Client: The target is a bacterial 4Fe-4S ferredoxin-type domain-containing protein: MAGKIIINTERCKGCGLCVVVCPKNTIVVSENSNSIGYFPAKANNNDCTGCGACAIICPEAIIEVLRDDSGNVEILIETREEGEQGVIKEKK

The starting antibody Fv, VH and VL, is: VH: QVQLVQSGAEVKKPGSSVKVSCKASGYIFRISTIEWVRQAPGQGLEWMGIILAVNGYTDYNQRFKGRVTITADESTSTAYMELSSLRSEDTAVYYCARGDYGYRGALGLWGQGTLVTVSS VL: DIVMTQTPLSLSVTPGQPASISCRSSQSLVNGNGFTKLHWYLQKPGQSPQLLIYEASNRASGVPDRFSGSGSGTDFTLKISRVEAEDVGVYYCMQDRGDSATFGQGTKLEIK

Folding the sequences together gives this model.
Amino acid sequence: MAGKIIINTERCKGCGLCVVVCPKNTIVVSENSNSIGYFPAKANNNDCTGCGACAIICPEAIIEVLRDDSGNVEILIETREEGEQGVIKEKK
Amino acid sequence: QVQLVQSGAEVKKPGSSVKVSCKASGYIFRISTIEWVRQAPGQGLEWMGIILAVNGYTDYNQRFKGRVTITADESTSTAYMELSSLRSEDTAVYYCARGDYGYRGALGLWGQGTLVTVSS
Amino acid sequence: DIVMTQTPLSLSVTPGQPASISCRSSQSLVNGNGFTKLHWYLQKPGQSPQLLIYEASNRASGVPDRFSGSGSGTDFTLKISRVEAEDVGVYYCMQDRGDSATFGQGTKLEIK
């Protein structure tokens, strides 16, 4: 697979925007709630391209985007930790 | 009303470029995709590429060998497809279509089509 | 690219009779979440294509229940239980699982 996403499901509030924007339908809503009472998004990375749409649209900034370039894992978009000031970093 | 309205028909010479517009209205453009599909006269449908309006991410049919460029302008809710180095076999009707979340990304909304004629 | 093969390429049907169109893919169309990335479109004469069936078997809004889709993996069928005059046009299957989306060659439906 060309890309991979990691969702911090414990911080996800279940807005569903990432599900909507994913062109490969790699993200679904979980059947199980998280510790703060929401049904978080979860991903199956098999078809992920690493496009980054889900991370950019996420209001909680909790989605990390990675690309596997011939065994060299590259972080394209980083998450923001809870309580931190900052912006999602885009790495080329 | 929810619609995609495309720019008008064009006549082009071989070697030139064409840029077709696709204006969306009646829905939230940013959270959608626009895909481009063409149809040569009397022929079937051929997928050209996709753009994600939220961030401008594109993916292209490699058959076009980098001749196609798809862009979007969120402020005007308009997508564009530019095809360069035109040849006579590029004569076709060019469609834009929206990937519809309610249909798991299937193309539920189509523009009216734009005829591009390439002749010497 | 995933190759989509439709059969027949043309069919002529007496009104009220059933019709069946086959679509085969060169690779499985089931994605990592179990969704089947196979869709059916109808292009009526002089019109843009319109979505009939998404994910192999689900009718799009407004599509009559005489249209049904079935199949799994690589072998798919579109059926029309009773063909009506408004059903004339070209039917396309389409996959969006692969790196590039691809369409079948089309099946032209005509009324006898």

Consultant: All structures and binding effects here come from computation rather than measurement.

Client: Numbering each chain sequentially, the first variant has VH G102D and G105K. The start has no reliable pose to show what either glycine touches. What happens to binding?

Consultant: Predicted binding increases greatly, making this the working design. K105 hydrogen-bonds to the target's V20 backbone and rests against V21 and P23, while D102 makes no lasting contact. The lysine plausibly anchors the loop, but either mutation could contribute.

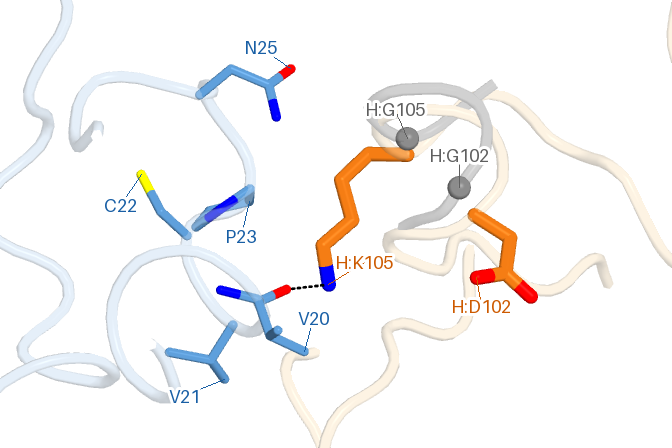
VH G102D and G105K near target V20, V21 and P23, with old side chains gray, new ones orange and target residues blue. These views use one predicted model apiece and draw its polar contacts as dashes; a bond that most other predictions lack is treated as absent in the text.

Client: How do VH G99V and K105S alter the interaction? G99 has no stable contact; K105 holds target V20, V21 and P23.

Consultant: The modelled interaction is diminished. V99 makes no steady contact, and S105 keeps only P23. Serine is probably too short to reach V20, although other VH contacts shift too.

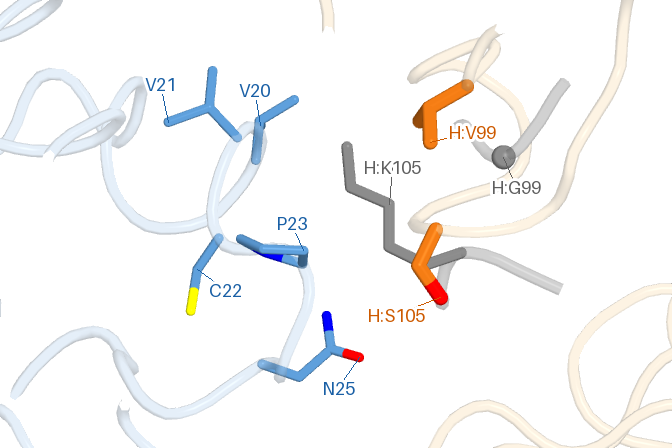
VH G99V and K105S near target V20, V21 and P23.

Client: Which way does binding move with VH R30L and L52Y? R30 lies against target I57, and L52 against P23 and C51.

Consultant: Sharply downward, in the prediction. L30 loses I57, Y52 keeps both partners, and VL R97 loses its backbone hydrogen bond to target K24. The bulkier tyrosine may nudge the binder out of place, but its effect isn't isolated.

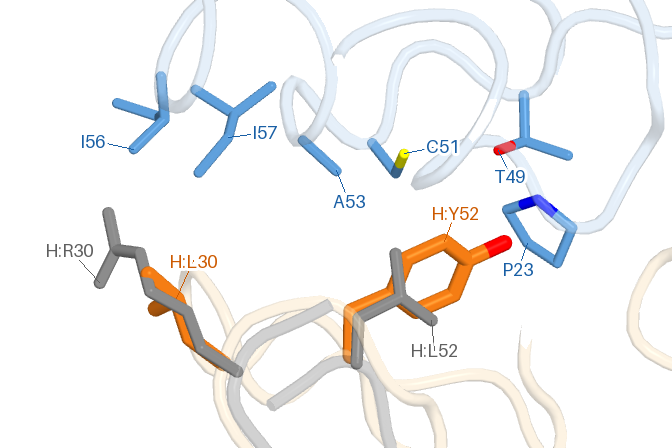
VH R30L and L52Y with target P23, C51 and I57.

Client: Do VH D102G and K105R improve on the working design? Of the two old residues, only K105 engages the target, at V20, V21 and P23.

Consultant: No, computed binding declines. Yet R105 hydrogen-bonds to the backbones of target V20, V21 and C22. VL R97 again loses its bond to target K24. Perhaps D102 helps indirectly, since glycine makes a loop more flexible.

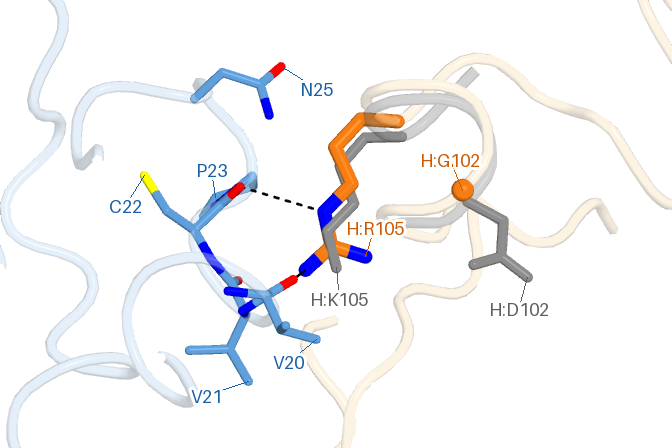
VH D102G and K105R near target V20 through P23.

Client: Are VH L52I and N55D a help, a hindrance or neither? L52 touches target P23 and C51, and N55 hydrogen-bonds to the C51 backbone.

Consultant: A predicted hindrance. I52 keeps its partners, while D55 bonds to the target's A53 backbone and touches I56, which VH V54 loses. A charge beside that nonpolar patch may be costly, as may isoleucine's different branching.

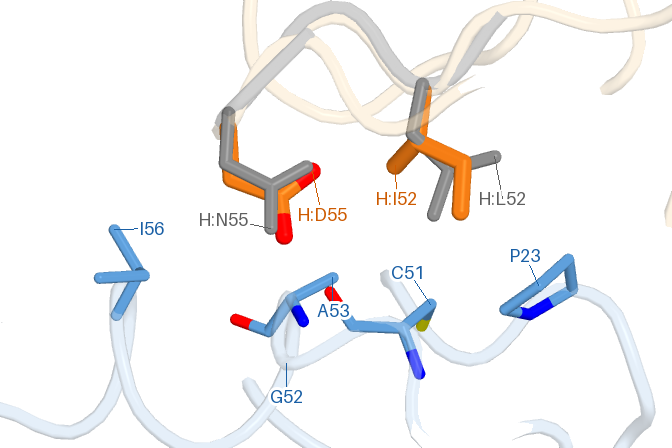
VH L52I and N55D with target P23, C51, A53 and I56.

Client: Good or bad for binding: VH R104L with VL N33D? R104 grazes target N25; N33 hydrogen-bonds to the backbones of N25 and T26 and touches V28.

Consultant: Very bad, by prediction. L104 still grazes N25. D33 bonds to target T26 and touches V28 and N44, but loses the N25 bond. Aspartate's side chain cannot donate hydrogen bonds as asparagine's does, which may matter, as may removing the arginine.

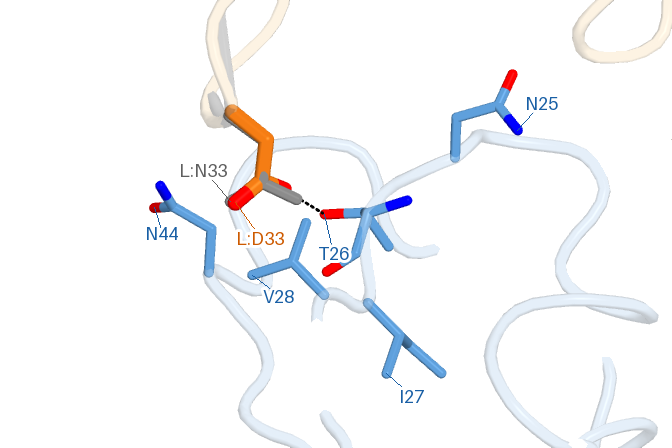
VL N33D with target N25, T26, V28 and N44.

Client: What happens with VH D102G and VL G32S? D102 has no regular partner, while the G32 backbone bonds to target N44 and D47.

Consultant: Expected binding decreases. S32 keeps both bonds and adds another to D47, but VL R97 loses its bond to target K24. Both variants that revert D102 fare worse, suggesting a supporting role without proving it.

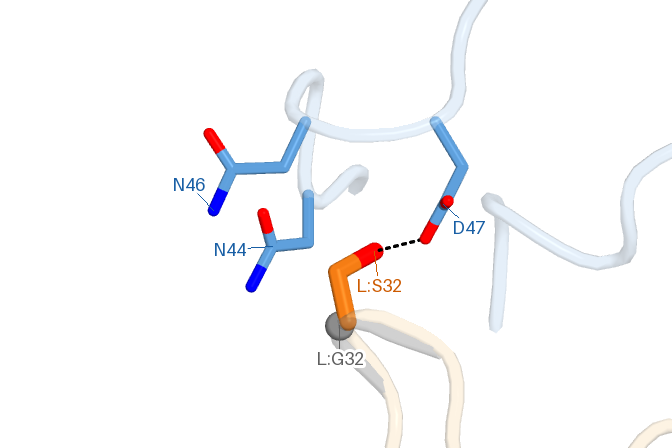
VL G32S with target N44, N46 and D47.

Client: How do VH I50W and N55V alter the interaction? I50 brushes target P23, and N55 bonds to the C51 backbone.

Consultant: They leave the computed interaction about the same, so neither is kept. W50 sits against P23, and V55 against target C51, G52, A53 and I56. Added nonpolar packing may offset the missing hydrogen bond and the contacts lost by VH R30, I31 and L52.

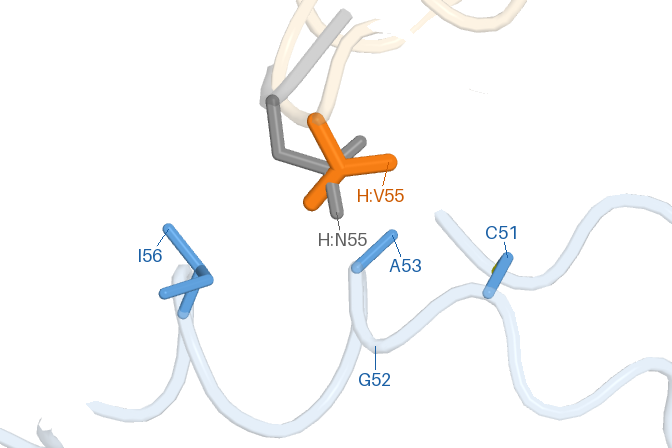
VH N55V with target C51, G52, A53 and I56.

Client: Which direction does binding take with VL F35Y and R97N? F35 lies against target N25 and V28; R97 has a backbone bond to K24 and a salt bridge with D47.

Consultant: Downward, as modelled. Y35 keeps both contacts, but N97 merely skims K24. Losing the positive charge opposite D47 is a likely cause, though the tyrosine could contribute.

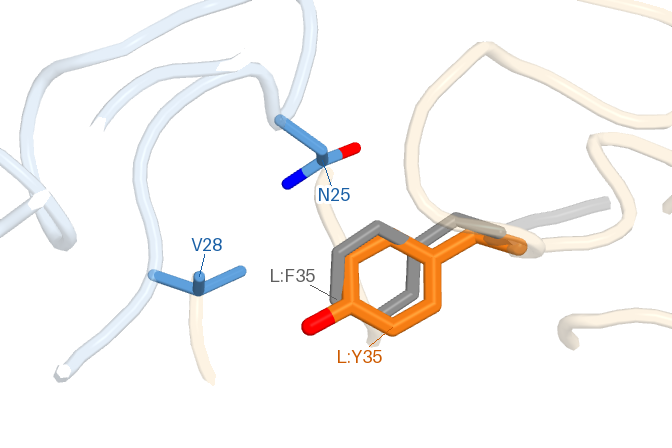
VL F35Y with target N25 and V28.

Client: Does binding improve with VH R104W and VL F35T? R104 only just reaches target N25, while F35 covers N25 and V28.

Consultant: No, predicted binding declines steeply. W104 settles against N25, but T35 has no lasting contact. Threonine is probably too small to replace the ring, although both variants that replace R104 do very poorly, so that arginine may matter too.

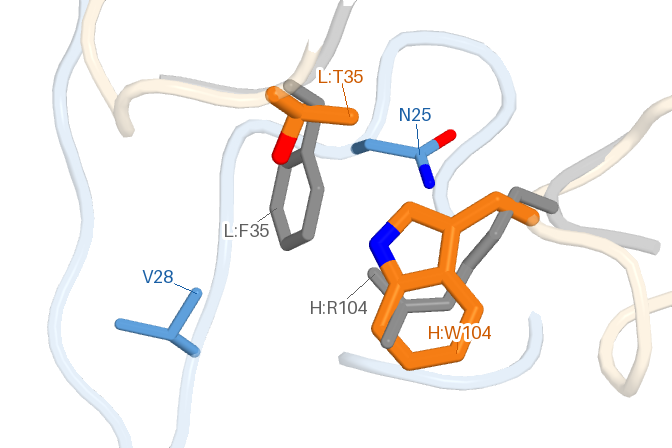
VH R104W and VL F35T with target N25 and V28.

Client: What is your verdict on VL G32K and G98D? Both glycines form backbone hydrogen bonds, G32 to target N44 and D47, and G98 to K24.

Consultant: A major hindrance, in the prediction. No reliable pose emerges, so new contacts are unknown. Side chains at either position may crowd loops whose backbones approach the target closely.

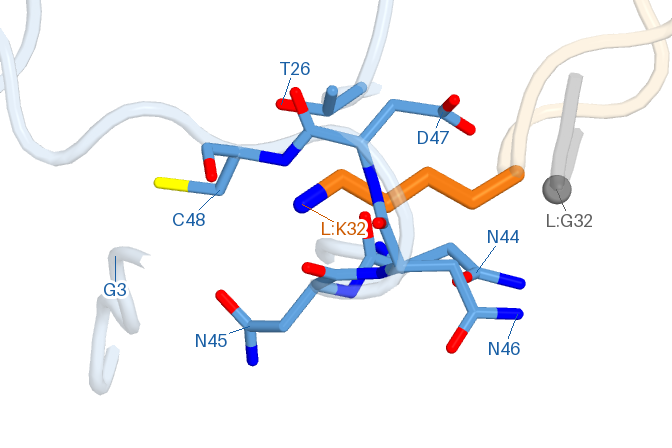
VL G32K overlaid on the working design's pose, near target N44 and D47.

Client: Good or bad: VH V54I with VL N33S? V54 nestles against target A53, I56 and I57; N33 bonds to N25 and T26 and touches V28.

Consultant: Neither; computed binding is similar, and the working design stays. I54 keeps all three partners, and S33 retains the T26 backbone bond. Modest swaps that preserve nonpolar character at the first site and small, polar character at the second seem tolerated.

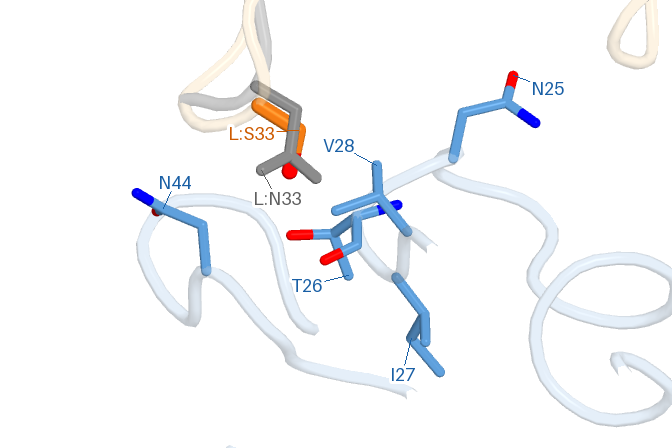
VL N33S with target N25, T26 and V28.

Client: What happens with VH K105R and VL N58K? K105 meets target V20, V21 and P23, while N58 has no steady partner.

Consultant: Predicted binding roughly stays put, so neither carries forward. K58 makes no stable contact. R105 touches P23, lacks the V20 bond and sits near the like-charged target K24. The contacts don't explain the tie, but another long, positive side chain may suffice here.

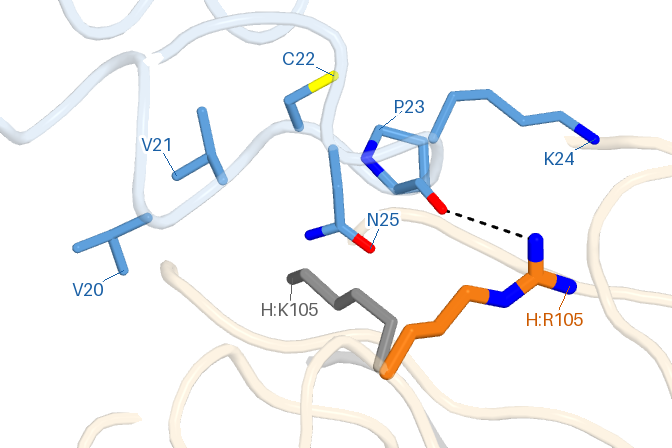
VH K105R with target V20, P23 and K24.

Client: How do VH V54W and VL N33K alter the interaction? V54 contacts target A53, I56 and I57, and N33 contacts N25, T26 and V28.

Consultant: The modelled interaction is greatly diminished, with no dependable pose. Since isoleucine and serine are tolerated at these positions, excess bulk at one or both, or the new charge, is a plausible cause.

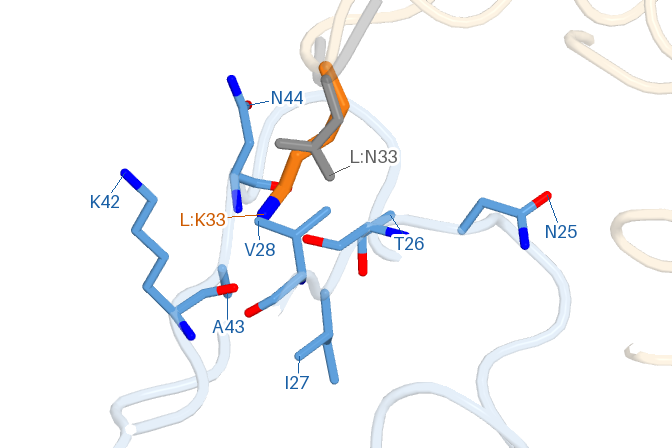
VL N33K overlaid on the working design's pose, near target N25, T26 and V28.

Client: Which way does binding move with VH I28T and VL D96N? I28 has no consistent contact, and D96 grazes target K24.

Consultant: Upward, by prediction, and both join the working design. T28 still makes no steady contact, N96 still grazes K24, and VH K105 loses target V21. These contacts don't account for the gain.

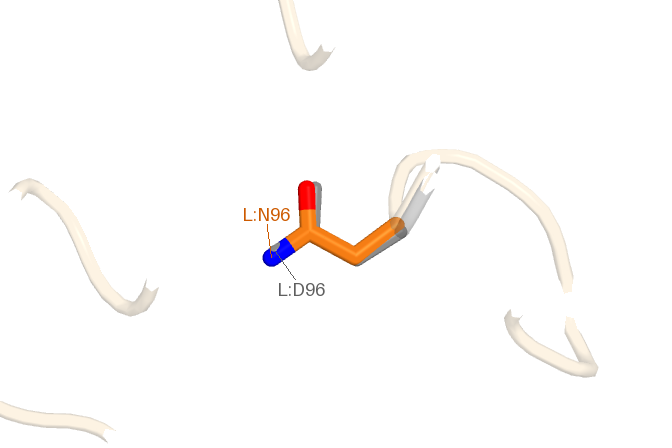
VL D96N, with no target residue close enough to draw.

Client: Which design is best overall?

Consultant: The one with VH I28T, G102D and G105K plus VL D96N. Its predicted binding is far better than the start's, with moderate confidence in the interface. Its sequence is: VH: QVQLVQSGAEVKKPGSSVKVSCKASGYTFRISTIEWVRQAPGQGLEWMGIILAVNGYTDYNQRFKGRVTITADESTSTAYMELSSLRSEDTAVYYCARGDYDYRKALGLWGQGTLVTVSS VL: DIVMTQTPLSLSVTPGQPASISCRSSQSLVNGNGFTKLHWYLQKPGQSPQLLIYEASNRASGVPDRFSGSGSGTDFTLKISRVEAEDVGVYYCMQNRGDSATFGQGTKLEIK

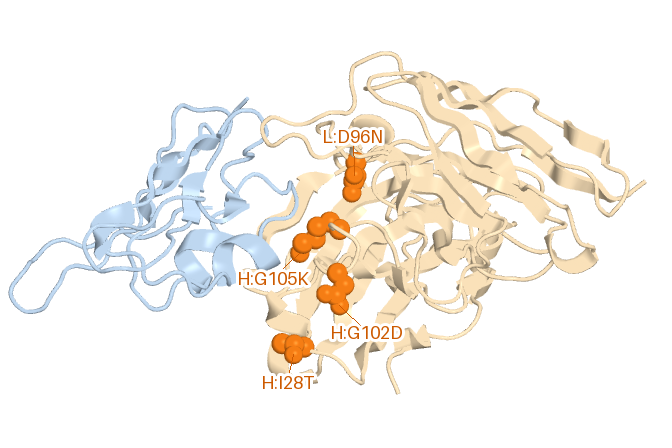
The final complex, with the target pale blue, the binder pale orange and side chains changed from the start as orange spheres.

Client: What does this target want from a binder?

Consultant: The predictions favor nonpolar packing from VH: I31 and Y101 around target V20, L52 and Y57 around P23 and C51, and a modest aliphatic residue at 54 against A53, I56 and I57. They also favor a long, positive side chain at VH 105, beside target V20 through P23.

From VL, they favor mostly polar contacts: N31 and K37 bonding around target N25, glycines at 32 and 98, a small, neutral hydrogen-bonding residue at 33, and R97 opposite target D47, along with the F35 ring over N25 and V28. VH T28, D102 and R104 and VL N96 look worth keeping despite little contact.

They disfavor negative charge at VH 55 or VL 33, shrinking VH 105 or VL 35, and large additions at VH 52 and 54 or VL 32, 33 and 98. Because every variant pairs two mutations, each single-position preference remains an inference.